A tryptophan on a helix, next to a strand available for backbone pairing, is the landmark of this site on the lumazine-binding protein from Phyllobacteriaceae.

Target sequence: MTSDIAEVESAVWAYLNALHDGDVAGLARVFAPTSALYASAEGAATALAIEPWLDRVRNRKSARDSGYDARNQIHSIEVVGDMAMAKVSSVFPPKQFTDFLSLVRTNEGWRIAAKTYHAEDVPERHP

Starting minibinder, 79 residues: MPRPRRIRTARIQPRASGDYYVYPVEYRGDRIISLAPEQLPARSEAEAERLARRLLREGPGADEASIRIYDRYGRLVRS

Modelled complex:
């Protein structure tokens, strides 16, 4: 499969799998070097550059090593020319994350340019 | 202008526990849309395949439907 939608889907799955595994090298490959992560915290917009975030991933026990099953989902992907958006979710108990990923096509393949995310507690009645 | 083909797939992936997760999606040209609000658990590969086939048939008909089996690392095993 060589279509843009297939390539974007592959990059998004590579992100989700690397995140669950704590695979820093894998995460570094799917993010653009200029990328950052954005969220709302305490009423303010926050930004975390990719390299400090990779350090946090490196210094924590991954969901996989903690014994959790991967609970990843792609909710939607949309491609427009050399840009794409993906809505995905993942679980690292006690938190569930929803990400909006912005991706761009580069000479090296599709890369995540920005991640905006929301964290919330996993509902208690679900494992 | 012809409408994009509707191609449905379901991703089936085992858990460390031995259970399976099912992710049904639909492709429409430059879009992928999940056909379920959450990943759906199943107790066996056979149950996961039955659930996937049911979900792929729901709603407006698709031009193609298929099931993809992955390993626990997210690598495609068969389709």
């Amino acid at each position: 499969m060589t279509s843009d939608i297939a390539e974007v889907e592959s990059a998004v799955w590579a992100y989700l799998n690397a995140l669950h595994d704590g695979d820093v090298a894998g995460l570094a490959r799917v993010f653009a070097p200029t990328s950052a992560l954005y969220a709302s915290a305490e009423g303010a917009a926050t930004a975390l550059a990719i390299e400090p975030w990779l350090d946090r991933v490196r210094n924590r026990k991954s969901a996989r090593d903690s014994g959790y099953d991967a609970r990843n989902q792609i909710h939607s992907i949309e491609v427009v020319g050399d840009m794409a958006m993906a809505k995905v979710s993942s679980v690292f108990p006690p938190k569930q994350f929803t990400d909006f990923l912005s991706l761009v096509r580069t000479n090296e393949g599709w890369r995540i340019a920005a991640k905006t995310y929301h964290a919330e507690d996993v509902p208690e009645r679900h494992p | 202008m012809p409408r994009p083909r509707r191609i449905r797939t379901a991703r089936i992936q085992p858990r460390a526990s031995g259970d399976y997760y099912v992710y049904p999606v639909e492709y429409r040209g430059d879009r992928i849309i999940s056909l379920a609000p959450e990943q759906l658990p199943a107790r066996s590969e056979a149950e996961a395949e039955r659930l996937a086939r049911r979900l792929l048939r729901e709603g407006p008909g698709a031009d193609e439907a298929s099931i993809r089996i992955y390993d626990r690392y997210g690598r495609l095993v068969r389709s």

All structures here are computed models, and all outcomes are predictions rather than measurements. Each step makes one mutation in the parent, the best binder so far.

## Step 1: Gly74

Owing to the mutation of glycine 74 to isoleucine, the complex is predicted to weaken. This loop glycine only grazes the target's Asn17, and the variant cannot be placed reliably. A bulky, branched side chain may not fit here.

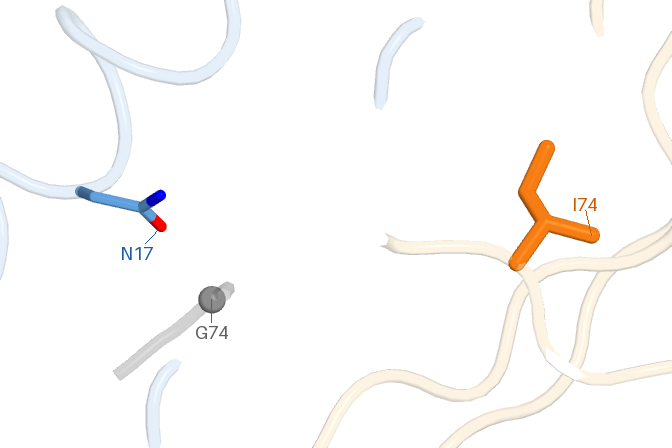
Glycine 74 to isoleucine, overlaid on the parent's pose near Asn17, with the old side chain gray, the new one orange and target residues blue. Throughout, dashed lines are the polar contacts of just the one model drawn; some don't hold up in repeat predictions, and the text doesn't count them.

## Step 2: Arg31

Summary for arginine 31 to proline: a large predicted setback. Arg31, in the binder's third strand, rests against the target's Glu78; with proline, the binding arrangement becomes uncertain. Proline lacks an amide hydrogen and probably distorts the strand that pairs with the target.

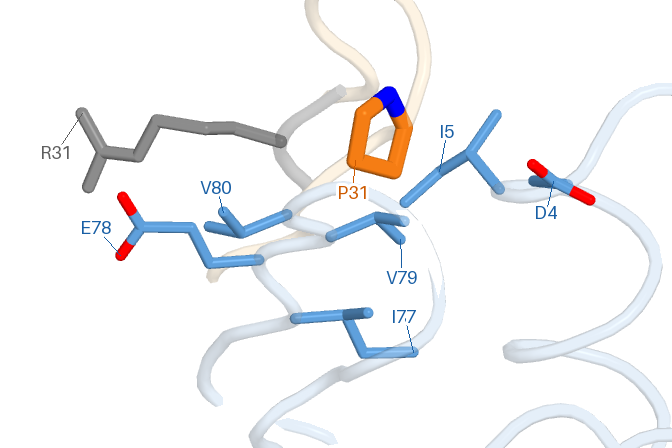
Arginine 31 to proline, overlaid on the parent's pose near target Ile77, Glu78 and Val79.

## Step 3: Arg15

The arginine 15 to aspartate substitution is about neutral for predicted affinity. This first-strand residue still touches the target's Asp69, but a salt bridge gives way to neighboring like charges, and binder Tyr23 leaves target Trp13. The bridge apparently contributes little.

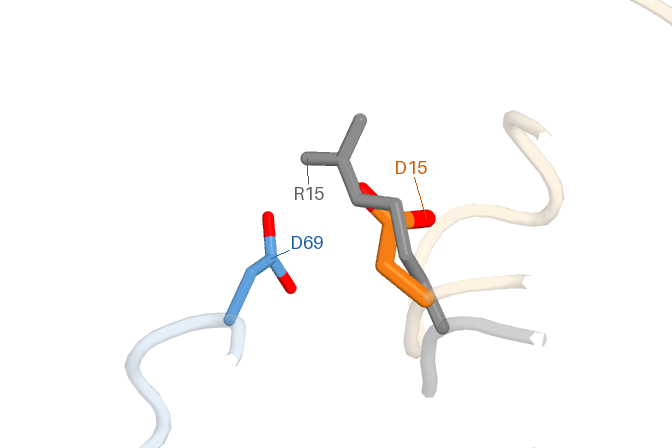
Arginine 15 to aspartate beside target Asp69.

## Step 4: Ser17

With serine 17 changed to alanine, the modeled complex weakens greatly. The loop serine only brushes the target's Asp69, yet the variant has no dependable placement. The hydroxyl may support the loop's shape, but the contacts do not explain the loss.

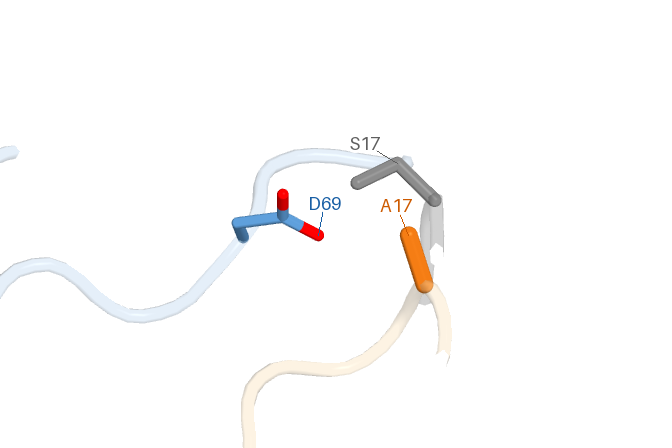
Serine 17 to alanine near target Asp69.

## Step 5: Arg68

Summary for arginine 68 to leucine: a neutral change in the prediction. The arginine, on the fourth strand, just reaches the target's Glu9, while leucine makes no lasting contact. So marginal an interaction seems dispensable.

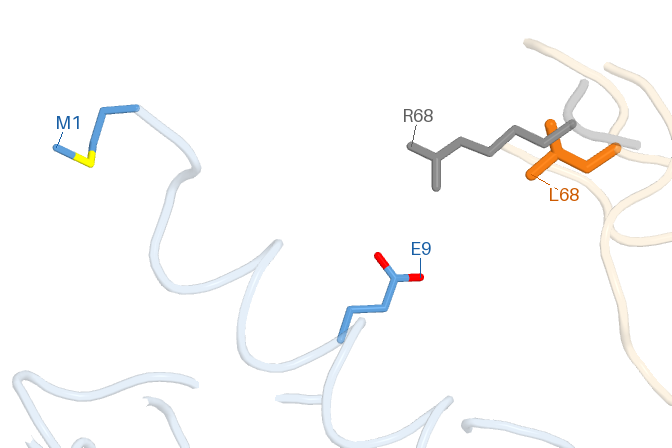
Arginine 68 to leucine, with target Met1 and Glu9.

## Step 6: Ile33

The isoleucine 33 to threonine substitution leaves predicted affinity about the same. Both residues skim the target's His75 and Ser76 from the third strand, suggesting that a smaller, more polar side chain has little packing to lose.

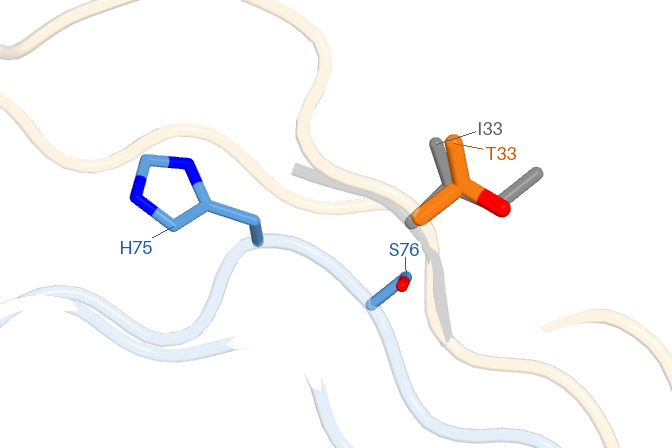
Isoleucine 33 to threonine near target His75 and Ser76.

## Step 7: Ile33

After isoleucine 33 becomes leucine, the modeled complex holds much as before. Contact with the target's His75 and Ser76 stays faint, and binder Arg15 approaches the like-charged target Arg71. Side-chain branching appears unimportant at this position.

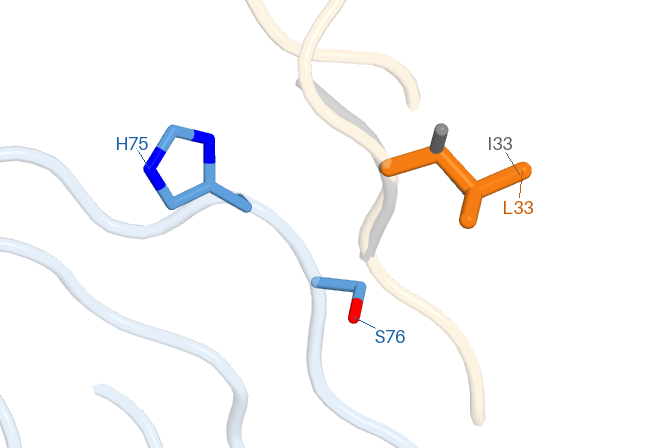
Isoleucine 33 to leucine near target His75 and Ser76.

## Step 8: Ile32

Summary for isoleucine 32 to leucine: a predicted improvement. This third-strand residue keeps its backbone hydrogen bonding to the target's Ile77 and its packing against Ile5, Glu9 and Ile77, and now reaches Ser76 too. Branching farther from the backbone probably fits better between the target's helix and strand. The variant becomes the parent.

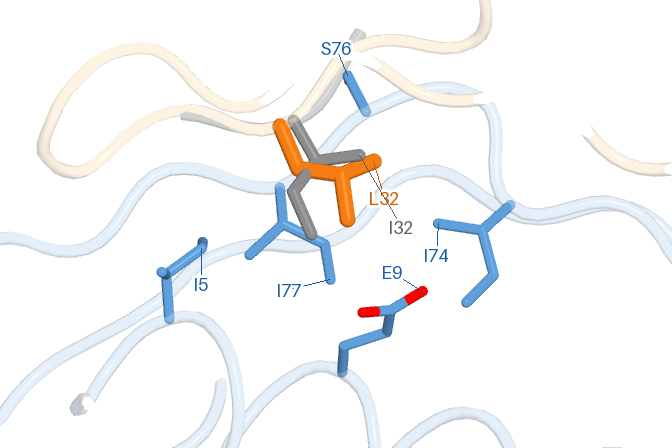
Isoleucine 32 to leucine among target Ile5, Glu9, Ser76 and Ile77.

## Step 9: Tyr23

The tyrosine 23 to phenylalanine substitution is roughly neutral for computed affinity. In the parent, this second-strand tyrosine lies against the target's Trp13, Gln73 and Ile74 and hydrogen-bonds to the Ile74 backbone. Phenylalanine retains only the Gln73 contact, so the hydroxyl seems optional.

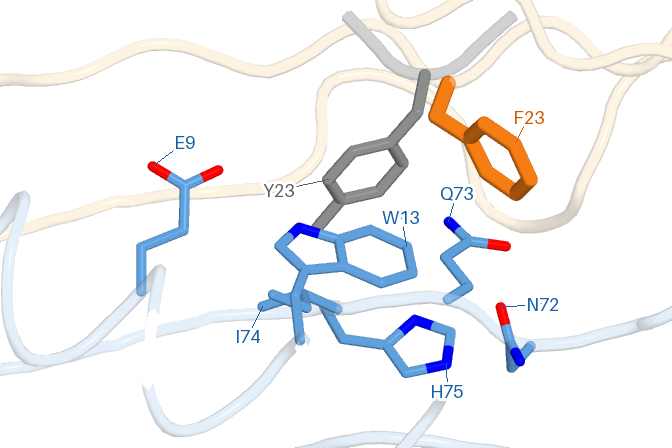
Tyrosine 23 to phenylalanine, with target Trp13, Gln73 and Ile74.

## Step 10: Gly74

Owing to the mutation of glycine 74 to alanine, the predicted complex strengthens greatly. Where glycine grazes the target's Asn17, alanine sits against its Trp13. A methyl group plausibly covers part of the indole ring and steadies the loop, without the crowding suspected for isoleucine.

Elsewhere, binder Arg15 trades its salt bridge with target Asp69 for a hydrogen bond to the Ala70 backbone. Binder Gln39 settles against target Gln73, and the backbone of binder Tyr73 bonds to target Asn17. Ala74 is carried forward.

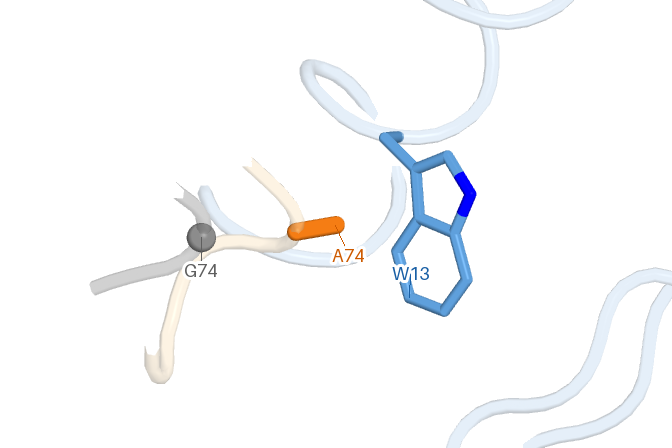
Glycine 74 to alanine beside target Trp13, with the old binder overlaid on the new pose.

## Step 11: Asp30

Summary for aspartate 30 to tyrosine: a large computed setback. Either loop residue touches the target's Val79 and pairs with its backbone, so local contacts do not explain the result. Among several distant changes, binder Tyr73 loses its hold on target Asn17, hinting that the larger ring alters how the binder sits.

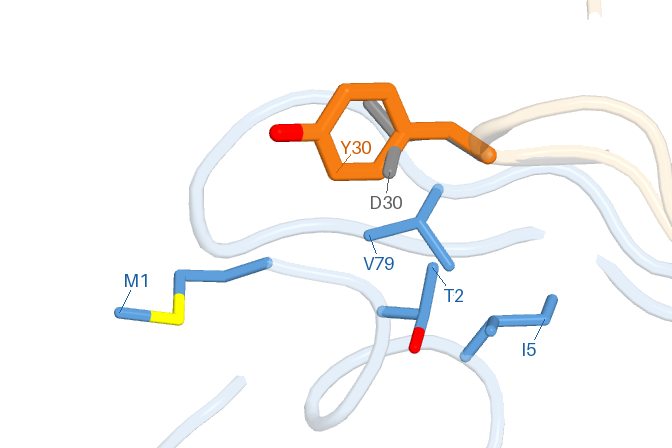
Aspartate 30 to tyrosine, with target Met1, Thr2, Ile5 and Val79.

## Step 12: Pro14

The proline 14 to lysine substitution enhances predicted affinity for the target. Neither residue makes a persistent contact, but the binder shifts. Its Arg11 and Gln13 gain hydrogen bonds to the backbones of target Asn72 and Ala70, respectively, and its Tyr21 meets target Pro127. Hydrogen bonds from binder Arg15, Ser17 and Ala36 are lost. Removing proline may let the first strand lie more favorably along the target's loop. Lys14 joins the parent.

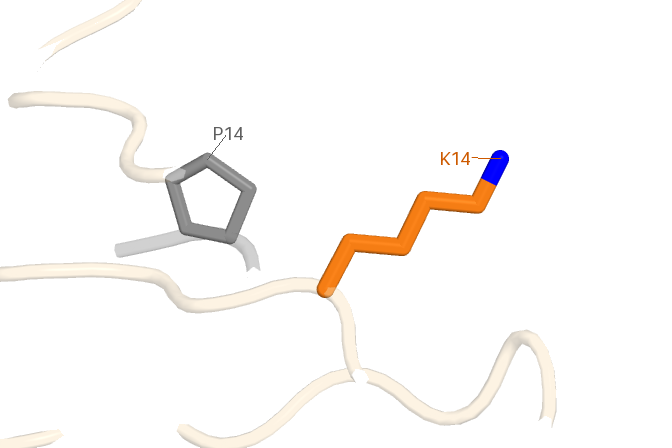
Proline 14 to lysine, with no target residue close enough to draw.

## Step 13: Gln13

With glutamine 13 changed to histidine, the complex is expected to weaken. Glutamine's hydrogen bond to the target's Ala70 backbone dwindles to a glancing touch, perhaps because the rigid ring cannot match the flexible amide's geometry. Binder Arg11 also loses its bond to target Asn72, and binder Ala74 leaves target Trp13 and Asn17.

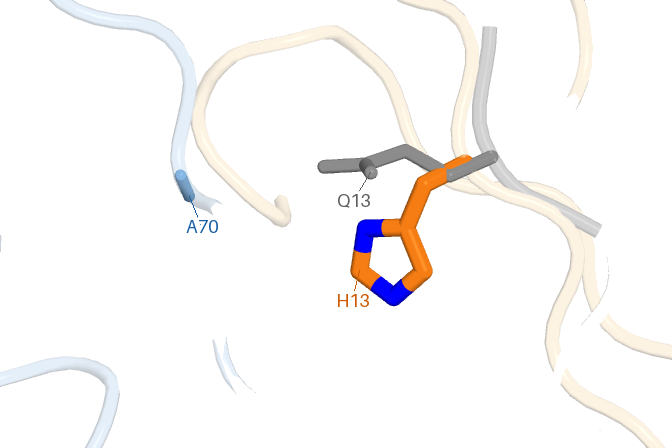
Glutamine 13 to histidine beside target Ala70.

## Step 14: Arg72

Summary for arginine 72 to glutamate: a major predicted setback. In the parent, this loop arginine forms a salt bridge with the target's Asp69, hydrogen-bonds to its Gly67 backbone and pairs backbone to backbone with its Ala70. Glutamate loses all of this and puts a negative charge near Asp69, which likely repels it.

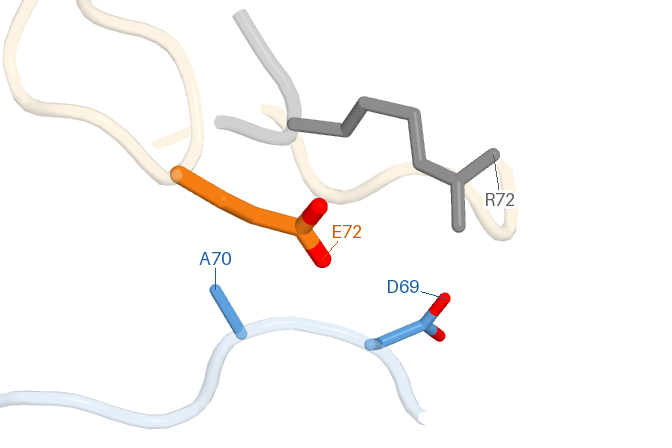
Arginine 72 to glutamate near target Asp69 and Ala70, with the old binder overlaid on the new pose.

## Step 15: Arg75

The arginine 75 to histidine substitution sharply reduces predicted affinity. Despite the target's nearby Arg64, this loop arginine lies against target Asn17 and forms a salt bridge with Asp21. Histidine keeps no stable contact, presumably because it is shorter and mostly uncharged.

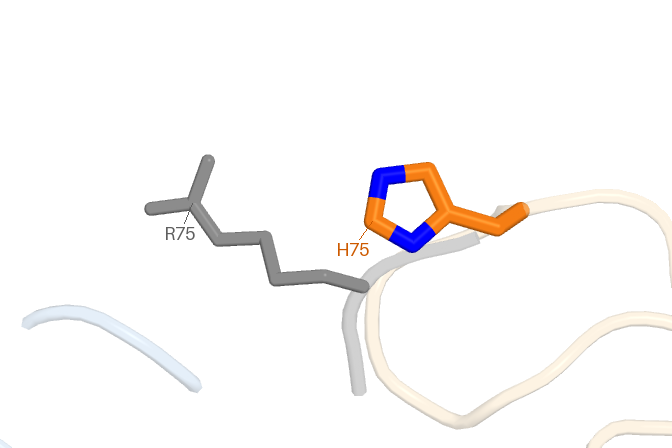
Arginine 75 to histidine, with the old binder overlaid on the new pose and no target residue close enough to draw.

## Step 16: Arg15

After arginine 15 becomes serine, the modeled complex stays about as strong. Arginine now leans on the target's Asp69 near the like-charged Arg71, whereas serine scarcely reaches Asp69. As with aspartate earlier, side-chain identity seems to matter little.

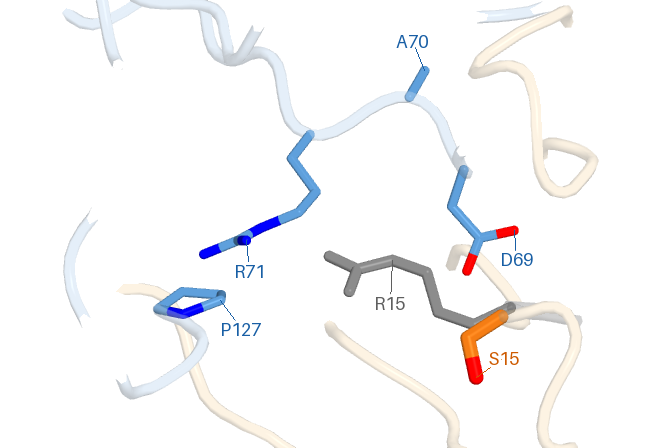
Arginine 15 to serine, with target Asp69, Ala70 and Arg71.

## Step 17: Tyr27

Summary for tyrosine 27 to leucine: a large setback in the prediction. From the second strand, tyrosine covers the target's Ile5 and Glu9 and hydrogen-bonds to Glu9. Leucine merely brushes Ile5, and binder Ala74 loses target Trp13. The ring's reach, its hydroxyl or both are probably needed.

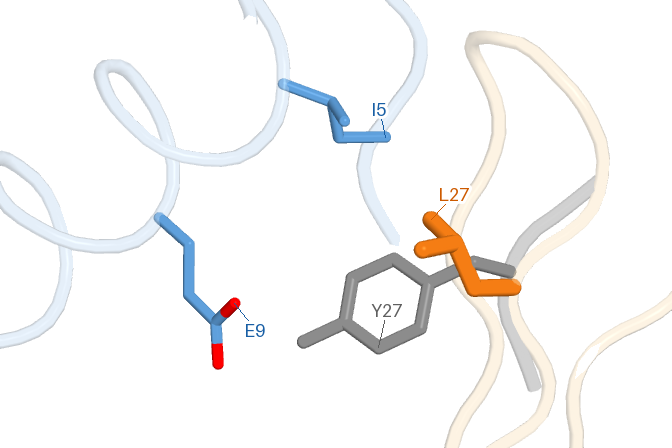
Tyrosine 27 to leucine beside target Ile5 and Glu9.

## Step 18: Arg31

The arginine 31 to lysine substitution is essentially neutral for predicted affinity. In this parent, arginine forms a salt bridge with the target's Glu78. Lysine loses the bridge but keeps the packing and positive charge, which appear sufficient.

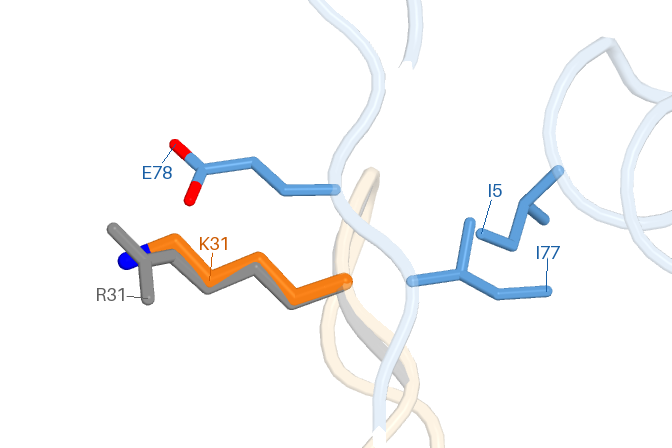
Arginine 31 to lysine, with target Ile5, Ile77 and Glu78.

## Step 19: Arg31

Owing to the mutation of arginine 31 to aspartate, the computed complex weakens. The packing and salt bridge with the target's Glu78 give way to adjacent negative charges, and binder Ala74 loses target Trp13 and Asn17. Since lysine is tolerated, repulsion or lost packing is a likelier cause than the missing bridge.

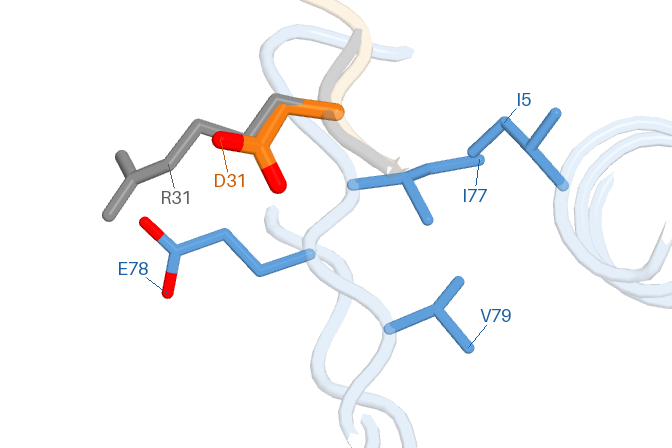
Arginine 31 to aspartate, with target Ile77, Glu78 and Val79.

## What the target favors

The best design combines isoleucine 32 to leucine, glycine 74 to alanine and proline 14 to lysine. It is predicted to be far better than the start, and its interface is modeled with confidence.

Final sequence: MPRPRRIRTARIQKRASGDYYVYPVEYRGDRLISLAPEQLPARSEAEAERLARRLLREGPGADEASIRIYDRYARLVRS

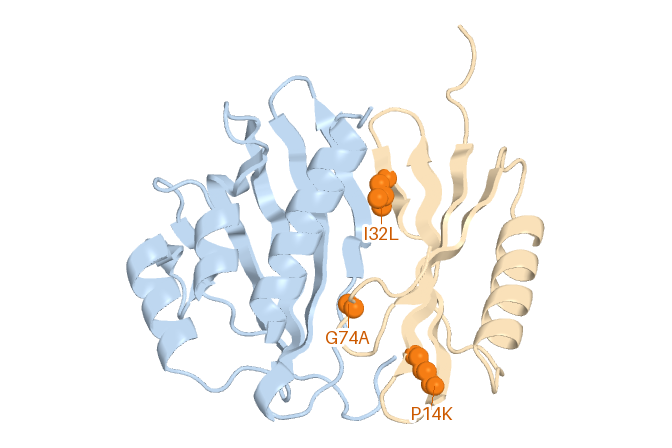
The final complex, with the target pale blue, the binder pale orange and side chains that differ from the start as orange spheres.

The predictions favor a binder whose residues 30, 32 and 34 pair with the backbone of the target's Val79, Ile77 and His75. Along that stretch of the binder, they prefer leucine at 32 and a long, positive side chain at 31. Against the target's helix, they favor tyrosine at binder position 27 for Ile5 and Glu9, a small alanine at 74 for Trp13, and arginine at 75 for Asp21. The target's loop around Asp69 and Ala70 is best met by binder Arg72 and Gln13, with lysine rather than proline at 14.

Binder positions 15, 33 and 68 tolerate the replacements tried, and 23 accepts phenylalanine. The models disfavor acidic residues at 31 and 72, proline in the pairing strand, isoleucine at 74, leucine at 27 and histidine at 13 or 75. They also favor keeping the binder's Ser17 and Asp30, although direct contacts do not reveal why.